# Mutating a minibinder against a DUF2004 domain-containing protein

The target was a DUF2004 domain-containing protein from Betaproteobacteria.

Target sequence: MTQFSLPVVGTLDFPADTDGYWEFSLELAGRTVRFDVNVEGGEMTKSLLDTVKSFVIDAVRFDSSARSAIRTDFADDSEGSSSLYLIHHVDELSDEEREKYFGSKDAESLGVDQLLKALYLKRIGLYPDSDDYAAVFDYTVDEDATDYILAVEFDESGEVFGISMDS

Starting binder sequence: MSAREEFREQLRRRVKEEGIEGFDAELEAEAEAFYDKQVAARGVKPGSPEILRLVASALALIRFLLKAR

Co-folded model of the target and the binder:
């Protein structure tokens, strides 16, 4: 008998109020997306919760905004994170993988449309009391095939703040 | 009944069945806002399995909000 078990897990005792950290998953546009909420000061105030709710409830719209920002970044900055993400994976993938993820073995035919079609949102990180970004949307082409993500960062007002390629 | 009414009925049923304490009108309004935003780009028909998936996500949202309050 093969059985996977976790160590003793205090699942019923995993309190939302101990470390300023919460996590949950929602289905967005037919895909499970992991959320993590990080309150640096440790206490979720109503103002911070309102910021968190604004991203969570409206996440499908923010996903659309992030994808538009990726398209603009790709078009406007050939050395930007969006272009680099595609180039890195085209260079590292076999012909079969390029066809699998991007729909063509021919690297010269791959552009922002193929990138956006291959990308899916895997995680939304929320940082409502951070001095930097308030939310980050992490995209990948296959979380099992690459450690690299394309991260779209939003400020507290819900505007795109930046785009980075991370691992 | 409408898809939105079906969502609300199923949500209330699931809240009762799962024994979620602290569910109130504010949380129900948040869940309905979530529903509305999810379906704004496309319609959801009554009886669609997507309604039940949206209910499951709304329950996850409700549980988060209860812990974070």
């Amino acid at each position: 008998m093969t059985q996977f078990s976790l160590p003793v897990v205090g699942t019923l005792d995993f309190p939302a109020d101990t470390d300023g950290y919460w996590e949950f998953s929602l289905e967005l546009a037919g895909r499970t997306v992991r959320f993590d909420v990080n309150v640096e000061g440790g206490e979720m105030t109503k103002s911070l919760l309102d910021t968190v709710k604004s991203f969570v409830i409206d996440a499908v719209r923010f996903d659309s905004s992030a994808r538009s920002a990726i398209r603009t970044d790709f078009a406007d900055d050939s050395e930007g994170s969006s272009s680099l993400y595609l180039i890195h994976h085209v260079d590292e993938l076999s012909d079969e993988e390029r066809e699998k993820y991007f729909g063509s073995k021919d690297a010269e035919s791959l552009g922002v449309d193929q990138l956006l079609k291959a990308l899916y949102l895997k995680r939304i990180g929320l940082y409502p009391d951070s001095d930097d970004y308030a939310a980050v949307f992490d995209y990948t082409v296959d979380e099992d095939a690459t450690d690299y993500i394309l991260a779209v960062e939003f400020d507290e007002s819900g505007e795109v703040f930046g785009i980075s390629m991370d691992s | 009944m409408s898809a939105r009414e079906e969502f609300r009925e199923q949500l209330r049923r699931r809240v009762k069945e799962e024994g979620i304490e602290g569910f109130d009108a504010e949380l129900e309004a948040e869940a309905e806002a979530f529903y509305d935003k999810q379906v704004a780009a496309r319609g959801v028909k009554p009886g669609s399995p997507e309604i039940l998936r949206l209910v499951a996500s709304a329950l996850a949202l409700i549980r988060f909000l209860l812990k974070a309050r």

All structures and outcomes described here were predicted by computer, and none has been tested in the laboratory.

1. The starting binder was the first template, the design on which mutations were made. Introducing E26P, F34W and L61I decreased predicted affinity sharply, and no reliable pose emerged. Binder F34, on helix 2, had rested against target L26 and I57, which binder L61 only grazed. Tryptophan may have crowded this patch, or proline may have disturbed the helix.

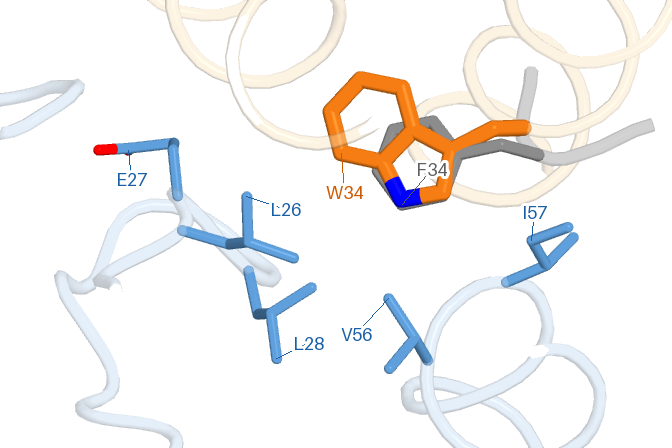
F34W near target L26 and I57, with the old side chain in gray, the new one in orange and target residues in blue. Each close-up shows one of several predicted models, with close polar atoms joined by dashes; only those that persist from model to model count as bonds in the text.

2. L61Y and A68Y, both on helix 3, also brought a large decrease in predicted affinity. Binder A68 had sat against target M44, while binder L61 had brushed target L26, V56 and I57. Tyrosine was perhaps too bulky at one or both sites, but the variant's placement was too uncertain to tell.

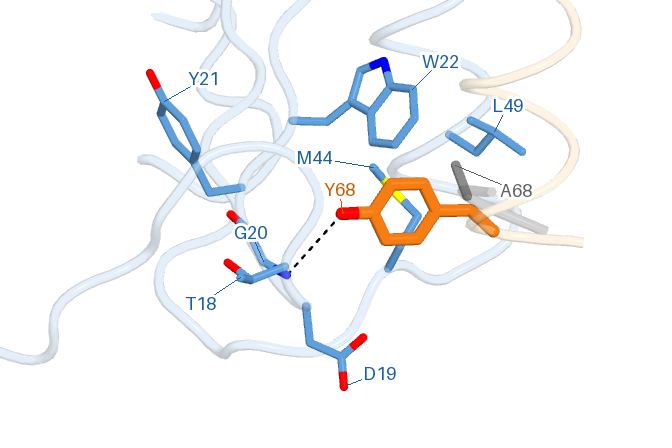
A68Y with target W22, M44 and L49.

3. With F64V alone, predicted affinity decreased steeply. Binder F64, on helix 3, had nestled among target W22, F24, V37, L49 and V52, a pocket of aromatic and aliphatic side chains. The variant had no dependable pose. Valine is also hydrophobic, but was probably too short to fill the space the ring had occupied.

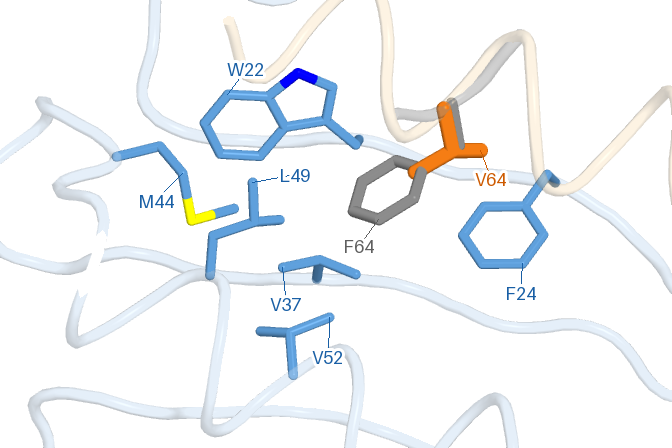
F64V laid onto the template's pose, among target W22, F24, V37, L49 and V52.

4. Pairing R53N with S57Y greatly decreased predicted affinity. On helix 3, binder R53 had formed a salt bridge with target E27, and binder S57 had hydrogen-bonded to that residue's backbone while touching target L26. The complex could no longer be modelled with confidence, possibly because of the lost charge or a ring too large to sit beside the target's strand.

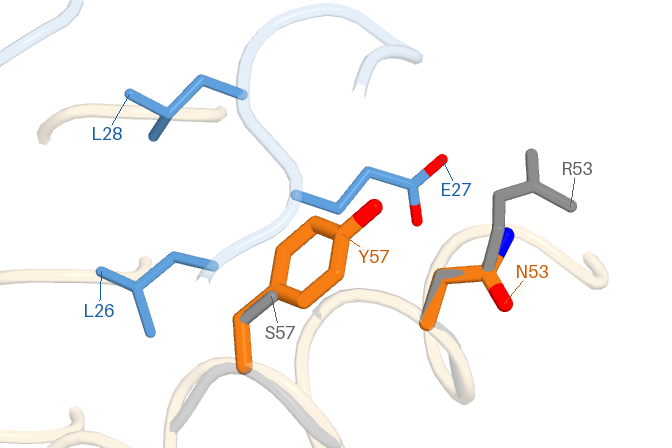
S57Y and R53N laid onto the template's pose, beside target L26, E27 and L28.

5. Next came F34Y and F64W, and predicted affinity fell far below the template's. Both binder phenylalanines had lain on hydrophobic surfaces, F34 on target L26 and I57 and F64 in the pocket around target F24. No convincing pose remained, suggesting that aromatic character alone was not enough at one or both positions.

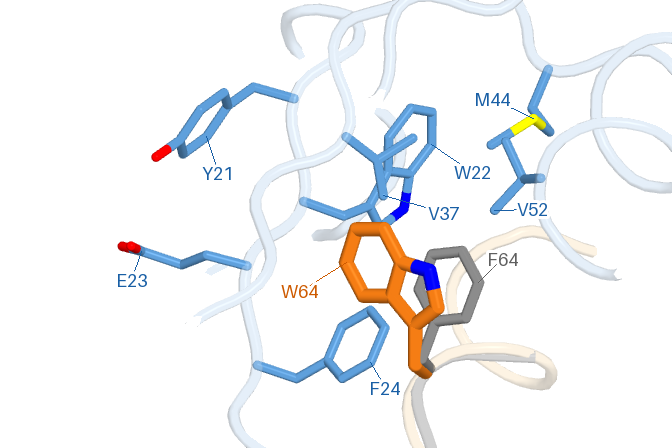
F64W laid onto the template's pose, near target W22, F24 and V37.

6. The charge reversals E30K and K67E produced a large decrease in predicted affinity and left the pose unresolved. Binder E30, on helix 2, had made a salt bridge with target K53, whereas binder K67 had only skimmed target W22. Repulsion between the new lysine and target K53 was a plausible cause, although this round did not separate the mutations.

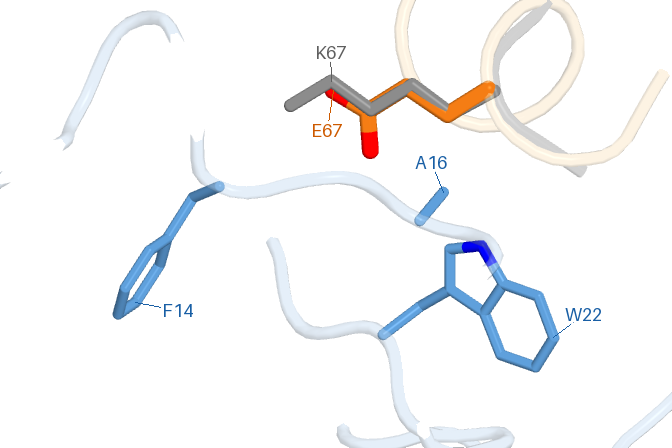
K67E laid onto the template's pose, near target F14, A16 and W22.

7. F34A, R53V and K67R together decreased predicted affinity heavily, again without a trustworthy pose. Alanine removed the ring that had covered target L26 and I57, and valine could not replace the salt bridge to target E27. Either loss seemed likelier to matter than the conservative exchange at binder position 67.

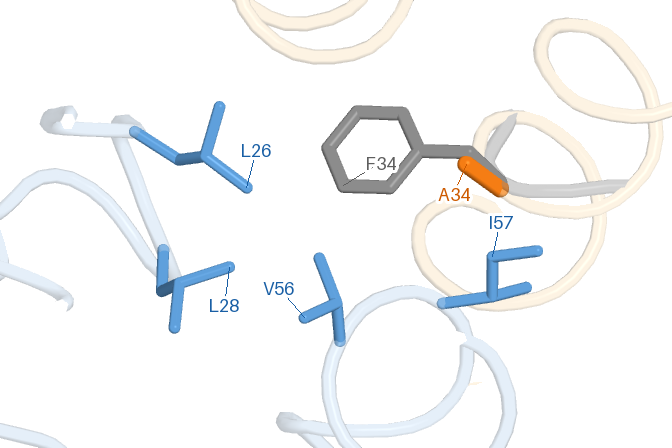
F34A laid onto the template's pose, facing target L26, L28, V56 and I57.

8. E18Q and A60T increased predicted affinity, and this variant became the template. On helix 3, binder A60 had scarcely reached target S25 and L26, but T60 settled against target F24 and L26. Binder Q38 also gained contact with target L28, and binder A68 with target W22. Threonine's added bulk was the likelier contributor, since binder position 18, on helix 1, had no persistent contact before or after, but neither mutation was tested alone.

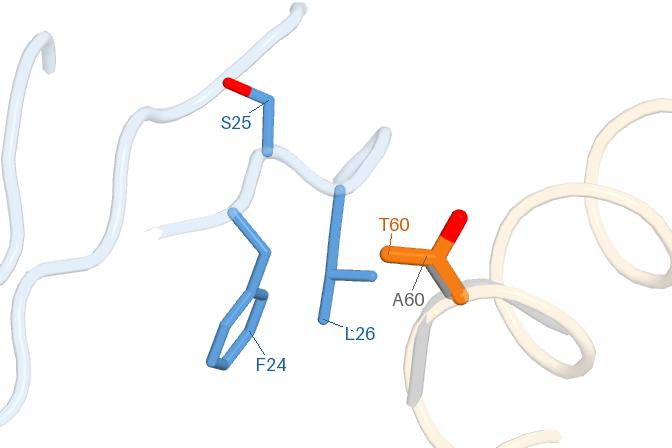
A60T beside target F24, S25 and L26.

9. On the new template, F64L with K67E caused a steep decrease in predicted affinity. Binder K67 had been peripheral, while binder F64 had filled the pocket lined by target W22 and F24. No reliable pose was found. In light of round 3, exchanging the flat ring for a smaller, branched side chain was the more probable cause.

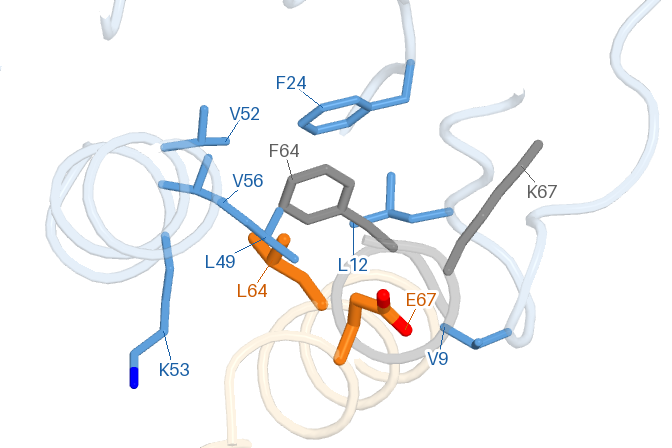
F64L and K67E with target F24, L49, V52 and K53.

10. Combining S57W and F64I left predicted affinity greatly decreased and the binder's placement uncertain. The variant gave up both the serine hydroxyl that had bonded to the backbone of target E27 and the ring in the hydrophobic pocket. Either change might have been enough.

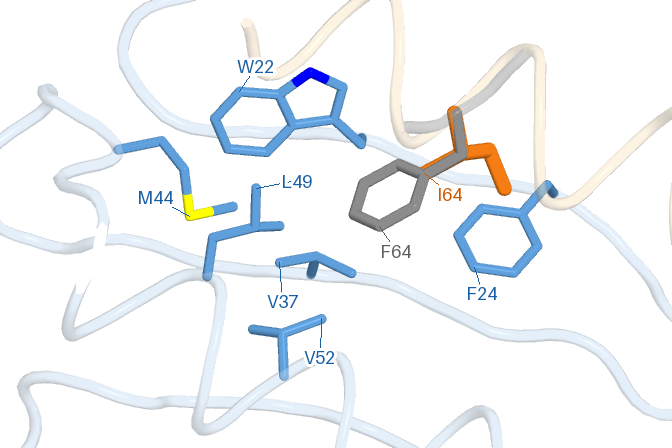
F64I laid onto the template's pose, among target W22, F24, V37 and L49.

11. R42S, T60I and A68I decreased predicted affinity by a wide margin, and the binder shifted. Its loop residue 42 lost contact with target A29, residue 60 moved from target F24 and L26 to V56, and residue 68 moved from target W22 and M44 to L12 and F14. Binder Q38 also lost its hydrogen bond to the backbone of target E27. The larger isoleucines may not have fitted the original arrangement.

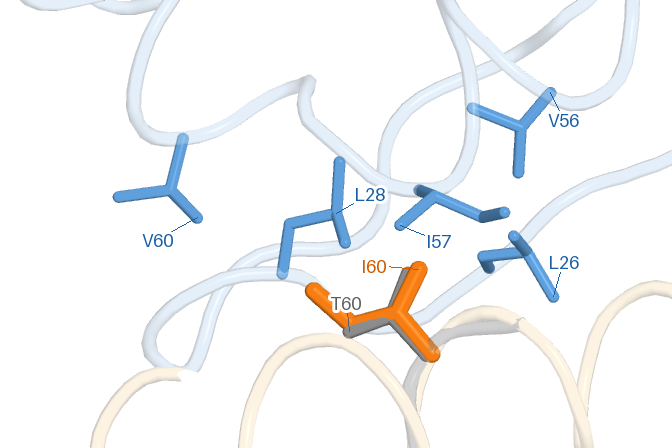
T60I near target L26, V56 and I57, with the template laid onto the new pose.

12. The single mutation S57N increased predicted affinity and was carried into the template. Like serine, asparagine touched target L26 and hydrogen-bonded to the backbone of target E27. Binder L61 and L65 gained contacts with target I57 and L49, respectively, while others lapsed, including binder E30 against target I57 and the hydrogen bond from binder Q38. The longer amide may have met the strand at a better angle, though the contacts alone did not explain the gain.

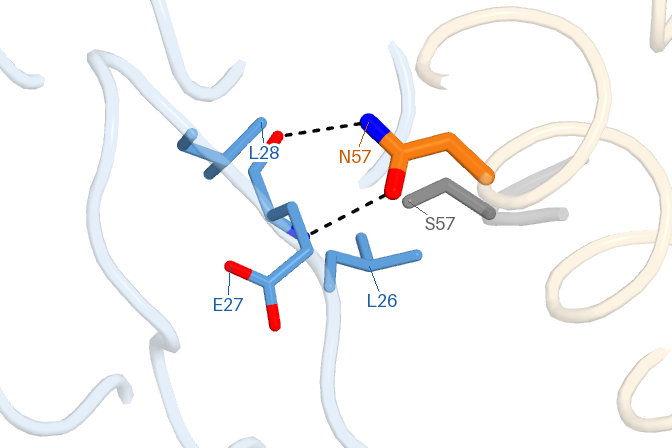
S57N alongside target L26, E27 and L28.

13. When helix 2 received E30D, F34L and K37S, predicted affinity increased, making this variant the template. Binder D30 kept the salt bridge to target K53 and added contact with target I57. Binder L34 stayed on target I57 but no longer reached target L26, and binder S37 traded a salt bridge with target D58 for a hydrogen bond to the backbone of target I57. Binder A33 now met target I57 too, and binder E26 paired with target K53, although binder L61 lost its contact with target I57. The shorter side chains may collectively have let the helix sit closer.

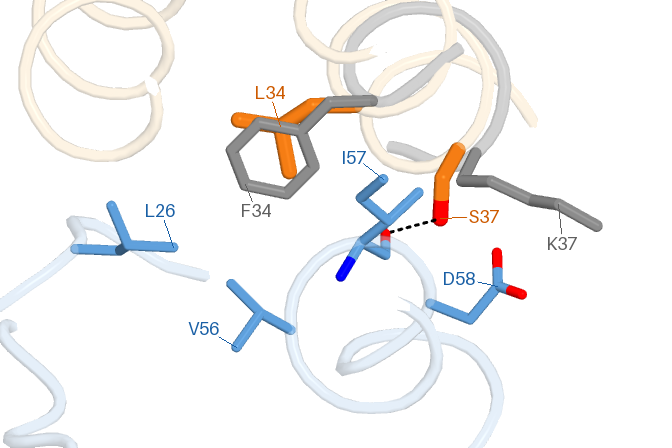
K37S and F34L facing target L26, I57 and D58.

14. F64Y decreased predicted affinity. Tyrosine touched the same target residues as phenylalanine had, namely W22, F24, V37, L49 and V52, so no lost contact accounted for the result. A reasonable inference was that burying a polar hydroxyl in this nonpolar pocket carried a cost.

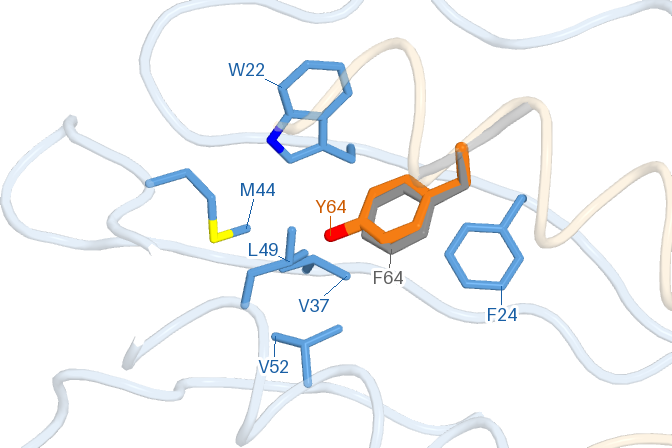
F64Y among target W22, F24, V37, L49 and V52, with the template laid onto the new pose.

15. After E26L, predicted affinity was essentially unchanged, and the template was retained. The salt bridge from binder E26 to target K53 disappeared, and leucine found no lasting partner. That bridge appeared dispensable, perhaps because binder D30 already paired with the same lysine.

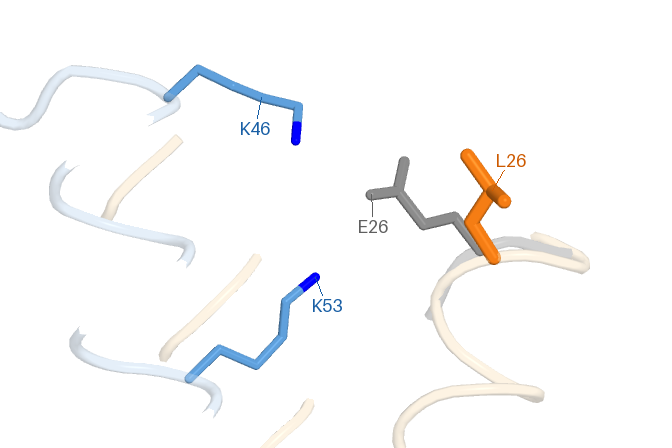
E26L with target K46 and K53.

16. E26P combined with F64L led to a decrease in predicted affinity and a shifted pose. Proline lost the salt bridge to target K53, and within the pocket leucine held on to target F24 alone. Binder A68 left target M44 and met target L49. Because losing the bridge had cost little in round 15, poorer pocket filling or proline's strain on helix 2 was the better explanation.

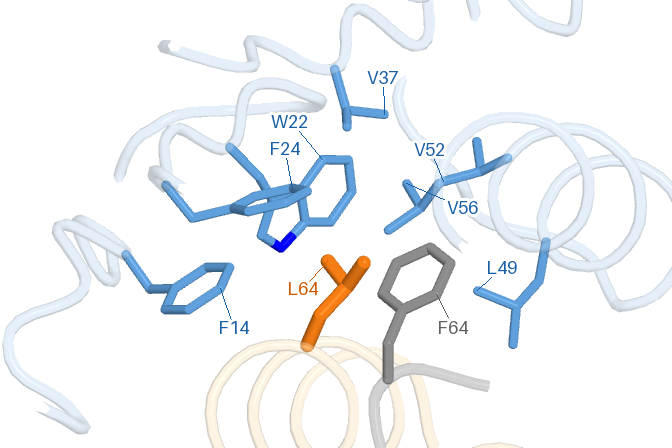
F64L with target W22, F24, V37 and L49.

17. With A33W, predicted affinity held about level, so the mutation was not kept. Binder A33 had touched only target I57, whereas tryptophan spread across target K53, S54, I57 and D58 and hydrogen-bonded to the last of these. The broader contact brought no evident benefit, possibly because ordering a large side chain and displacing water from polar groups offset it.

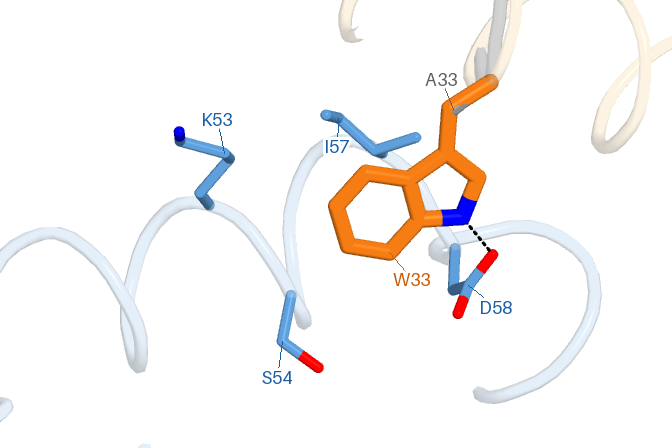
A33W beside target K53, S54, I57 and D58.

18. K67Q made no appreciable difference to predicted affinity, and the template stood. Near the end of helix 3, binder K67 had only brushed target A16 and W22, and glutamine just grazed target W22. The positive charge seemed to contribute little there.

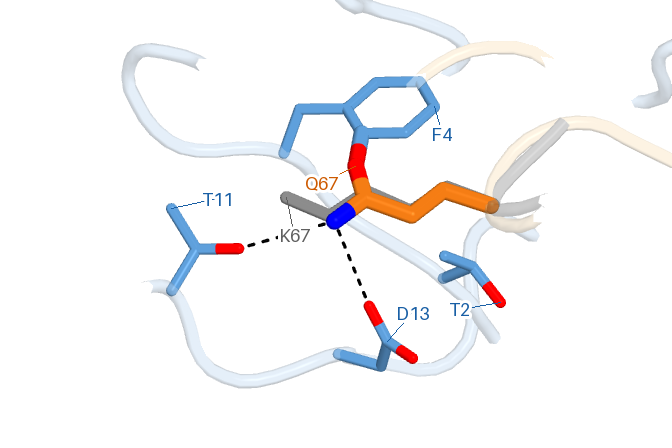
K67Q with target T2, F4, T11 and D13, with the template laid onto the new pose.

19. K67L likewise left predicted affinity about where it had been and was not adopted. Like lysine, leucine made only glancing contact with target W22. With charged, polar and hydrophobic side chains faring alike, binder position 67 appeared to lie at the rim of the interface.

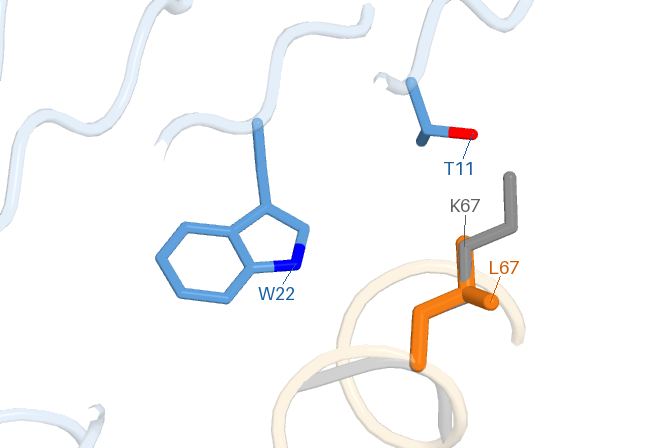
K67L near target T11 and W22, with the template laid onto the new pose.

The best design overall was the template from round 13, carrying E18Q, E30D, F34L, K37S, S57N and A60T. Its predicted affinity was far higher than the starting binder's, and its interface was modelled with confidence.

Final binder sequence: MSAREEFREQLRRRVKEQGIEGFDAELEADAEALYDSQVAARGVKPGSPEILRLVANALTLIRFLLKAR

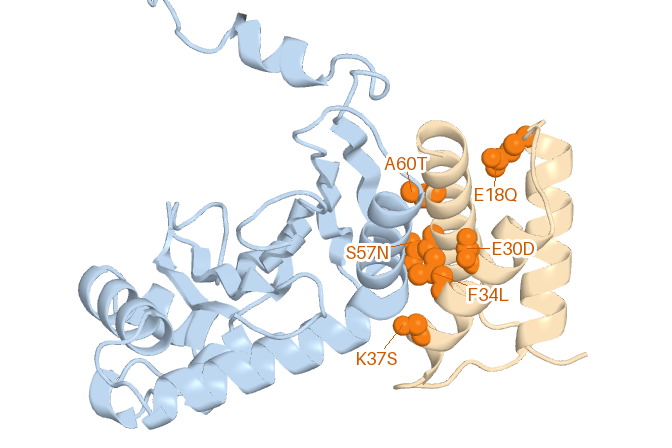
The final complex, with the target in pale blue, the binder in pale orange and side chains that differ from the start as orange spheres.

Against this target, the predictions most clearly favored phenylalanine at binder position 64, seated among target W22, F24, V37, L49 and V52. Valine and tyrosine each decreased predicted affinity on their own, as did every combination containing leucine, isoleucine or tryptophan there. Nearby, binder L65 covered target L49 and K53, and the small binder A68 fitted against target W22 and M44.

Along the target's strand, the predictions favored asparagine at binder position 57, bonded to the backbone of target E27, and a design with threonine at position 60, against target F24 and L26. On helix 2, they favored a compact set of side chains around target I57: an acidic D30 paired with target K53, nonpolar A33 and L34, and a hydrogen-bonding S37. Binder positions 26, 33 and 67 tolerated some substitutions without gain.

Besides replacing binder F64, the changes to avoid were large aromatics at binder positions 57, 61 and 68, isoleucine at 60 and 68, a positive charge at 30, and proline at 26. These cautions were less certain, because each such mutation was modelled only in company with others.